# Nanobody substitutions at the helical face of a Roadblock/LAMTOR2 domain

The target was a Roadblock/LAMTOR2 domain-containing protein from Myxococcia. The site was a largely helical surface, bordered by loops and a short stretch of strand. Every structure and every effect on binding described here was predicted by computation, and none was measured.

Target sequence: MDFRDHLQKIAEGVDGTLFATLMGYDGVAVAEFQADTNGEAQIDVPSLLVEYSAVLAQITRNASPDAGKLEELSMKSERLTTIIRPVSQEYFLALALRPEANAGKGRYLLRINAPKIQQDLH

Starting nanobody sequence: QVQLQESGGGLVQAGGSLRLSCAASGSISGALLLGWYRQAPGKQRELVAAIISRDGFEYANSVKGRFTISRDNAANTVYLQMNSLKPEDTAVYYCNVLNKLGPRNFPDYWGQGTQVTVSS

The predicted pose of the binder on its target:
């Protein structure tokens, strides 16, 4: 199963998914899946995730977390919920959801799939 | 280029409060990250508090409920309100701004640091 297939399965597991990606901390996606919006105006989620990758890179470069490695970062805004889970020192998974979507299920699907995706990065 | 100047550090007794200020020489309204880091002697630098984009807030577990980060965009200033200070909070505190100048142009700026010393 290639990375896009993994991302599609994660995205299909949560109603309201807008975008899923496997991205490097340099802001370059390895793979992505974008959900159909049926012609609705779209948030530019890929560009937003490039910005978040810069934030993550800044924090990890300049600080040791006292509770261990970062396992998850969630940002909730009026129009978007974004959940990020590192899968290695170079890559993270990200899932962008509509605000009414089940974020808990999104977190769960990222958590159980991260090890599988990390294995395939070999 | 943005320059950052911290102020408000000093010596305080345990249980006391301090408010740190970080004045920027230019606009911080579009910044991706506004942060306070600290480094105690012999320790690695750690993130204390951050505003991520406009709506995200992050705090170190050791300061949750005691410290509050805030911003005043009109004054180009970031604040750290530090309450219920403990000796373990003794460190140099650094202000950091990760700005956005373009779609893939995210320069960062650092202040010189301000010393906070909490006596028991």

Residues were numbered sequentially along each chain, without an antibody numbering scheme. The target's helical face ran from Leu48 to Asn62, mixing nonpolar side chains with polar ones such as Glu51 and Gln58. All substitutions were in the nanobody, and each variant was made from and compared with the working design, the best design up to that point.

## CDR3 on the helix and CDR2 beside the strand

The CDR3 pair F106I and D108Q was expected to hurt binding severely. Binder Phe106 had rested against target Val50, Glu51 and Ala54, while binder Asp108 had hydrogen-bonded to target Gln58. The variant could not be placed reliably on the target, and neither substitution could be blamed alone.

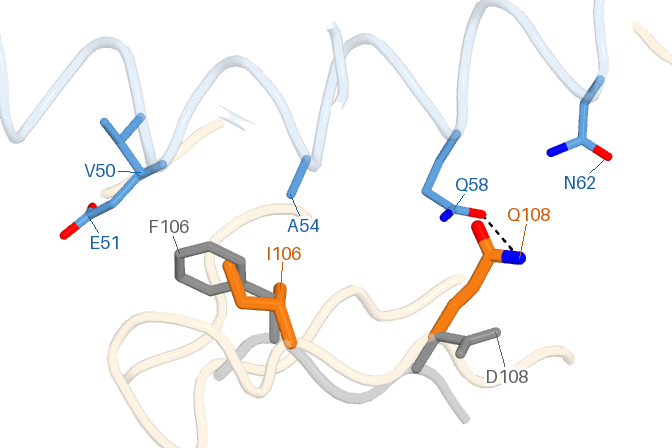
F106I and D108Q are shown with old side chains in gray, new ones in orange, and target Val50, Glu51, Ala54 and Gln58 in blue. Dashes in these pictures mark polar contacts in a single prediction; only those that persist from model to model count as bonds in the text.

G56F, in CDR2, was expected to help and entered the working design. The glycine had made no lasting contact, whereas the phenylalanine lay against Met75 on the target strand, probably burying additional nonpolar surface. Binder Leu33 also exchanged its contact with target Val55 for one with Gln58.

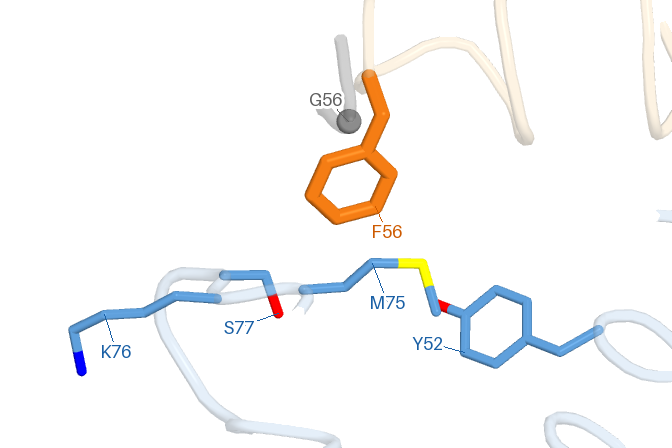
G56F is shown beside target Tyr52, Met75, Lys76 and Ser77.

## The helix around target Gln58

In CDR1, L33S was expected to hurt greatly. The leucine had fitted against target Gln58 and Ile59, and with serine there was no dependable binding geometry. A small polar side chain probably could not replace that hydrophobic packing.

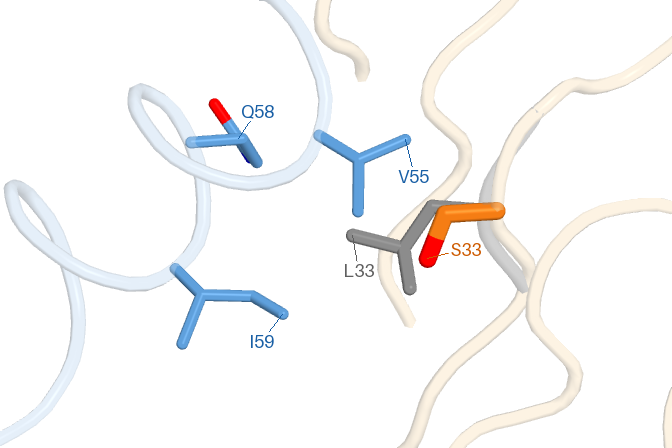
L33S is overlaid on the working design's pose near target Val55, Gln58 and Ile59.

Together, N96Q and D108Q in CDR3 were expected to hurt. Binder Gln96 kept the asparagine's hydrogen bond to target Gln58, but binder Gln108 only grazed target Gln58 and Arg61, whereas the aspartate had packed against Gln58. Framework Tyr37, Arg45 and Trp110 lost contacts with target Ala63, Ser64 and Asn62, respectively, although binder Leu47 gained a backbone hydrogen bond to target Asn62. The longer side chains may have shifted how the framework sat.

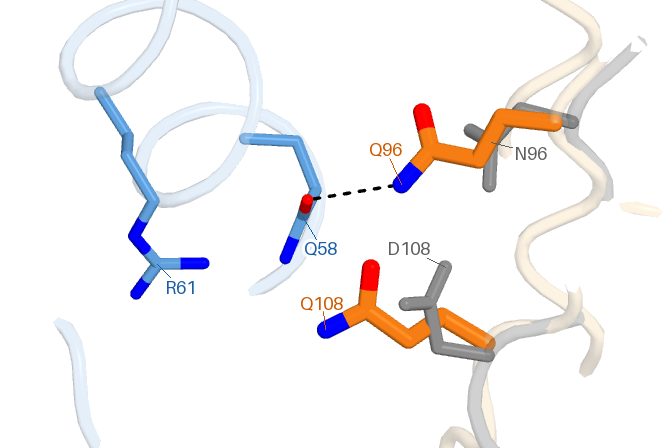
N96Q and D108Q appear with target Gln58 and Arg61.

## The surface around target Val50 and Glu51

Combining L98V with R104H in CDR3 was expected to hurt substantially. Binder Leu98 had covered target Ala54 and Val55, and binder Arg104 had lain against target Val50 while hydrogen-bonding to the backbone of target Gly27. Both replacements had less reach, a possible reason why no convincing complex emerged.

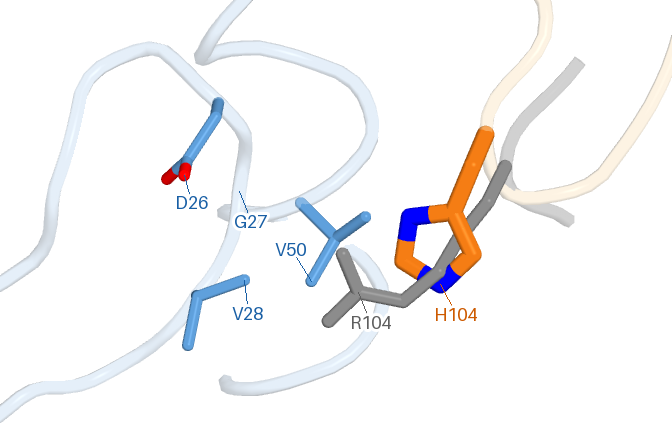
R104H is drawn with target Asp26, Gly27, Val28 and Val50.

P103W with F106N, in the same loop, was expected to hurt badly. Binder Pro103 had only brushed target Val50, while Phe106 of the binder had spanned target Val50, Glu51 and Ala54. The nanobody's placement became uncertain, perhaps through added bulk at one position, loss of the ring at the other, or both.

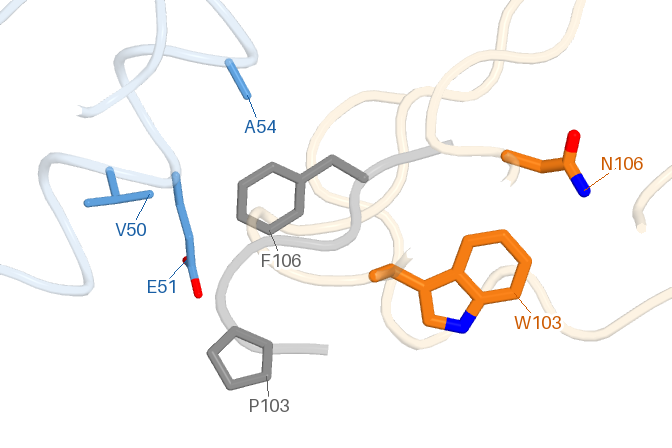
P103W and F106N are overlaid on the working design's pose beside target Val50, Glu51 and Ala54.

The CDR1 substitution L32K was expected to leave binding about unchanged and was not retained. Lysine preserved the leucine's packing against target Glu51 and added a salt bridge to it, while neighboring contacts around target Val55 and Gln58 rearranged. The cost of removing water from the charged groups may have offset their attraction.

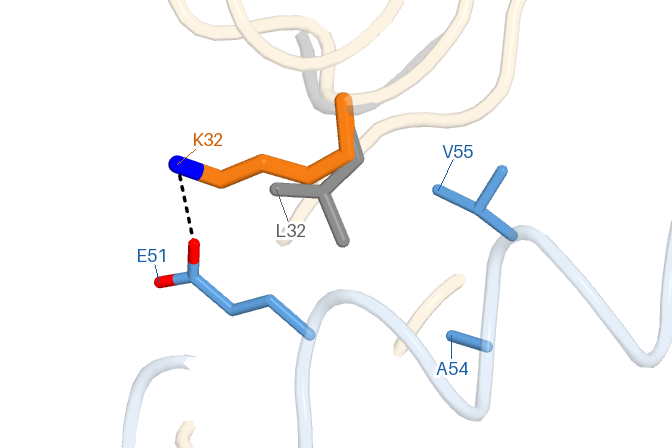
L32K is shown with target Glu51, Ala54 and Val55.

A variant carrying L32H and D108N was expected to hurt considerably. The original leucine and aspartate had contacted target Glu51 and Gln58, respectively. With both changed, no reliable arrangement remained from which to separate their effects.

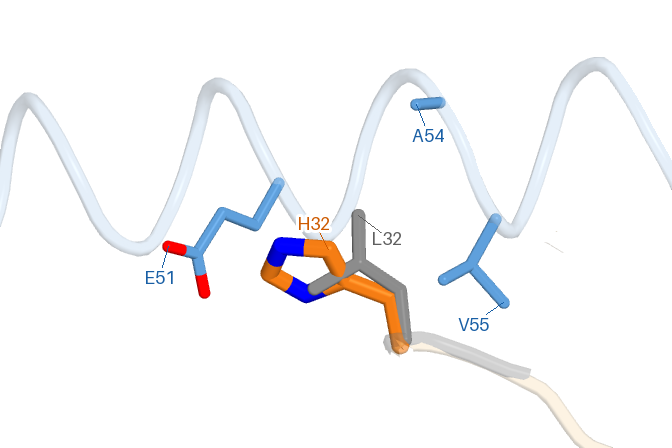
L32H is overlaid on the working design's pose near target Glu51, Ala54 and Val55.

Pairing L32H with D108Y was expected to hurt severely. The same two contact positions were altered, and the complex was again poorly defined. Large predicted losses with both a small amide and a bulky ring at binder position 108 could reflect the shared histidine or a need for aspartate.

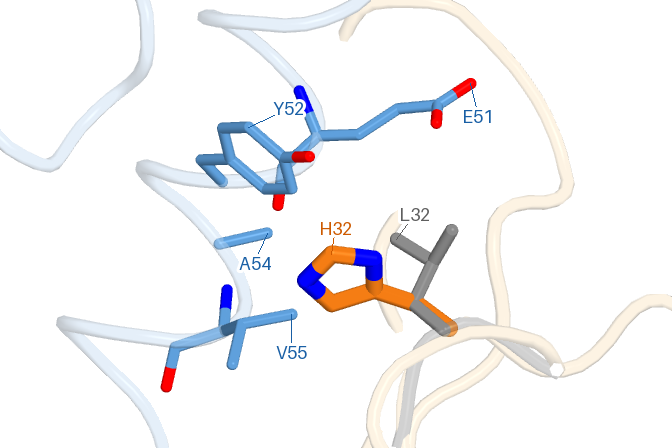
L32H is superimposed on the working design's pose with target Glu51, Tyr52, Ala54 and Val55.

When L32H accompanied R104H, the pair was expected to hurt greatly. The replaced residues had contacted target Glu51, Val50 and Gly27, and the variant had no trustworthy placement. Suspicion of histidine at binder position 32 grew, although it was never tested alone.

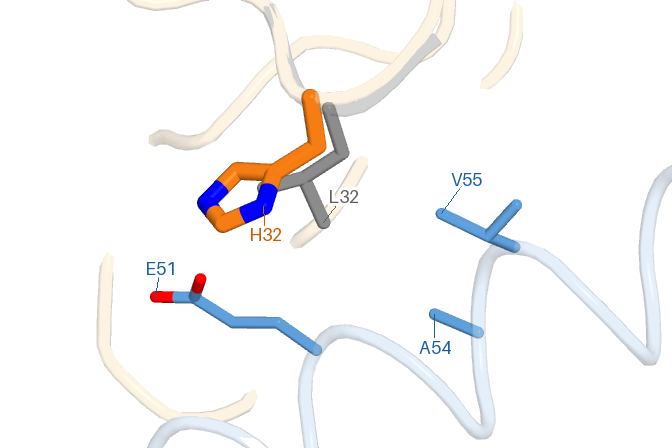
L32H is laid onto the working design's pose alongside target Glu51, Ala54 and Val55.

On its own, F106W was expected to hurt markedly. Phenylalanine had fitted over target Val50, Glu51 and Ala54, but tryptophan left the binding mode unresolved. Aromatic character was apparently insufficient, suggesting that this patch selected for ring size and shape.

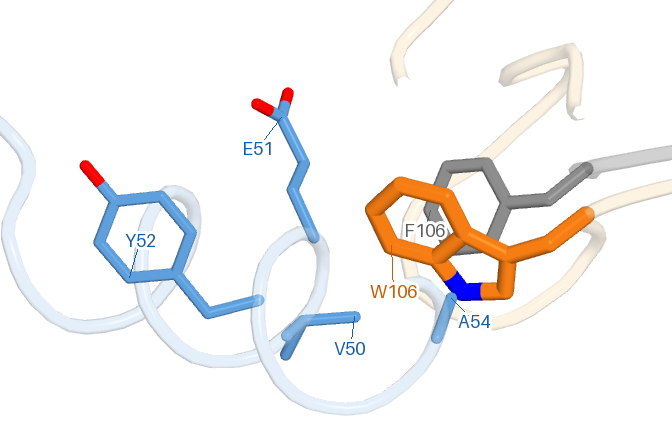
F106W is overlaid on the working design's pose by target Val50, Glu51, Tyr52 and Ala54.

## The strand and the middle of the helix

F56E in CDR2 and L98A in CDR3 were jointly expected to hurt severely. Binder Phe56 had contacted target Met75, and binder Leu98 had covered target Ala54 and Val55. Introducing a charge at one nonpolar contact while trimming another plausibly explained the lack of a well-defined complex.

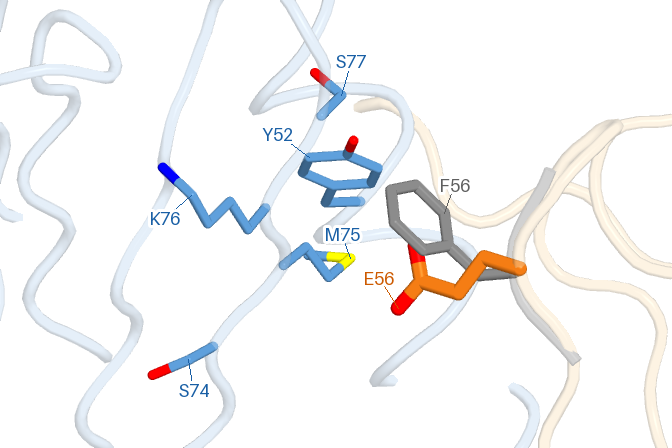
F56E is superimposed on the working design's pose near target Tyr52, Met75 and Lys76.

The conservative substitution L33V was expected to hurt substantially. The leucine's packing against target Gln58 and Ile59 gave way to an uncertain placement. Taken with L33S, this suggested that the position needed leucine's length and shape, and that hydrophobicity alone was not enough.

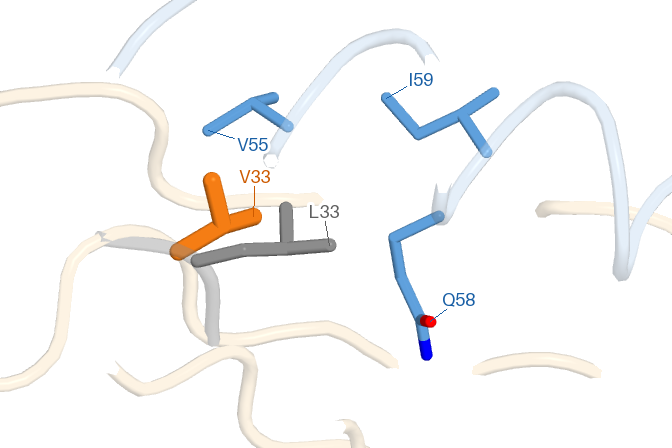
L33V is laid onto the working design's pose with target Val55, Gln58 and Ile59.

Within CDR3, N96L plus K100H was expected to hurt badly. Binder Asn96 had hydrogen-bonded to target Gln58, and binder Lys100 had formed a salt bridge with target Glu51. Leucine's lack of a polar side chain and histidine's usually neutral state may explain why the variant could not be positioned with confidence.

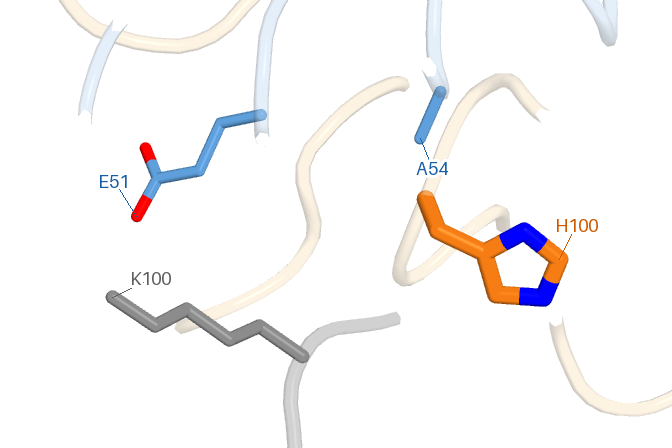
K100H is overlaid on the working design's pose beside target Glu51 and Ala54.

## CDR2 near target Tyr52

S53I and E58I, both in CDR2, were expected to help and were carried forward. Binder Ser53 had scarcely reached target Tyr52, whereas isoleucine nestled against target Glu51, Tyr52 and Val55. Binder Arg54 gained a salt bridge to target Glu51, and binder Leu98 gained contact with target Gln58, although binder Lys100 and Phe106 stopped packing against that glutamate. Binder position 58 made no persistent contact before or after. The new packing pointed to Ile53, but the two substitutions were not separated.

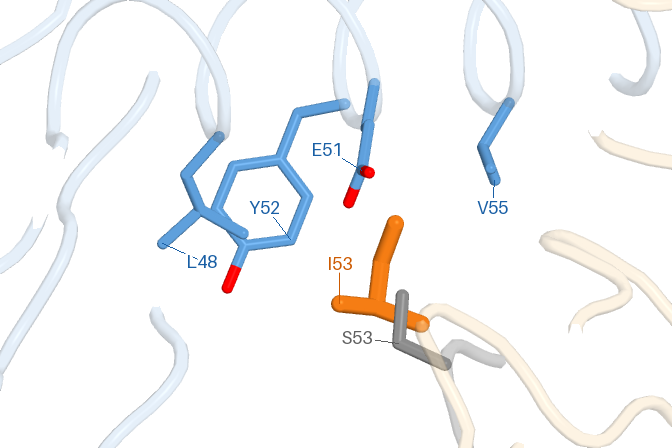
S53I appears among target Leu48, Glu51, Tyr52 and Val55.

The combination of I53F and F56N was expected to hurt. Binder Phe53 retained the isoleucine's partners, but binder Asn56 lost the contacts that phenylalanine had made with target Met75 and Lys76. The binder also lost its Arg54 salt bridge and the contact of Leu33 with target Gln58. Release of the strand was a plausible cause, though the larger residue at position 53 may have contributed.

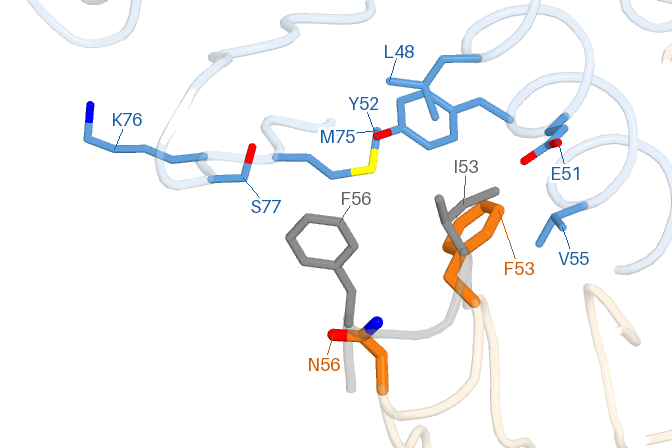
I53F and F56N are drawn with target Glu51, Tyr52, Val55, Met75 and Lys76.

## CDR3 and CDR1 around target Ala54

P103D with F106I was expected to hurt greatly. Binder Asp103, like the proline, only skimmed target Val50. Binder Ile106 kept contact with target Ala54 but lost Val50, as did binder Arg104, while binder Lys100 regained packing against target Glu51. Uncovering the valine may have been costly, consistent with the poor outcome of every variant that replaced Phe106.

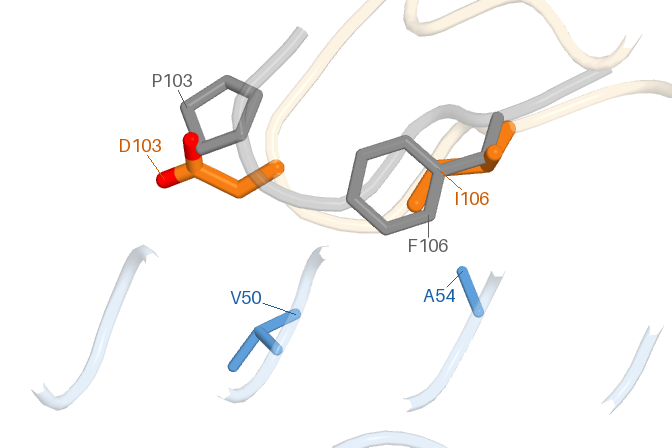
P103D and F106I are shown beside target Val50 and Ala54.

L32V in CDR1 and N105V in CDR3 were expected to help, and both joined the working design. Binder Val32 touched target Val55 as well as Glu51, the leucine's partner, while position 105 made no steady contact in either form. Binder Lys100 and Phe106 regained packing against target Glu51, and binder Ile53 and Leu98 lost contact with target Val55. The compact Val32 may have let neighboring loops settle differently, but an indirect contribution from Val105 remained possible.

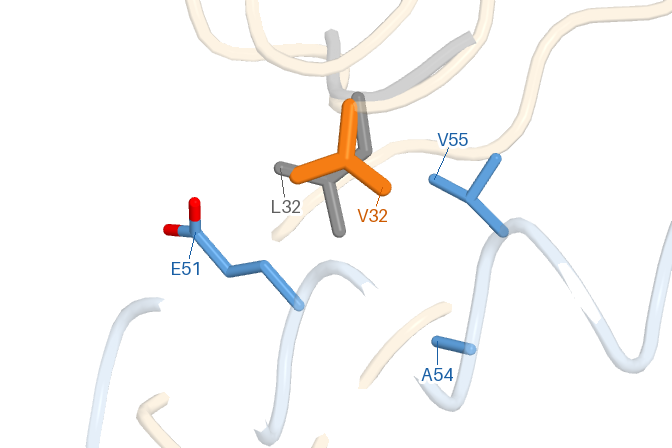
L32V is drawn with target Glu51, Ala54 and Val55.

## The whole interface

The best design overall carried L32V, S53I, G56F, E58I and N105V. It was predicted to bind far better than the starting nanobody, and its interface was modelled with confidence.

Final nanobody sequence: QVQLQESGGGLVQAGGSLRLSCAASGSISGAVLLGWYRQAPGKQRELVAAIIIRDFFIYANSVKGRFTISRDNAANTVYLQMNSLKPEDTAVYYCNVLNKLGPRVFPDYWGQGTQVTVSS

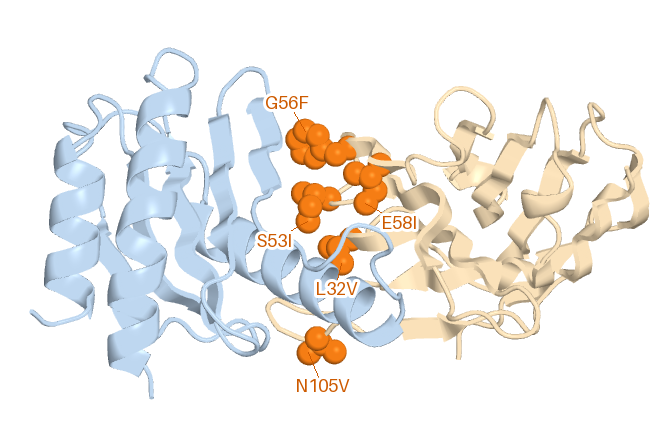
The final complex is shown with the target in pale blue, the binder in pale orange and side chains that differ from the start as orange spheres.

The predictions favored closely fitted nonpolar side chains on the binder: Leu33 against target Gln58 and Ile59, Phe106 over target Val50 and Ala54, and Phe56 on target Met75. Single substitutions supported these three choices, whereas support for binder Val32, Ile53 and Leu98 came from paired changes.

Around this packing, the favored design offered positively charged Arg54 and Lys100 to target Glu51, polar Asn96 and Asp108 to target Gln58, and the long Arg104 to the backbone of target Gly27. Framework Tyr37, Gln44, Arg45, Leu47 and Trp110 engaged the target from Ile59 to Ser64. The predictions argued against shortening binder Leu33 or replacing Phe106 and, less directly, against histidine at position 32, polar residues at 56, smaller residues at 98, and changes to Asn96, Lys100, Arg104 or Asp108.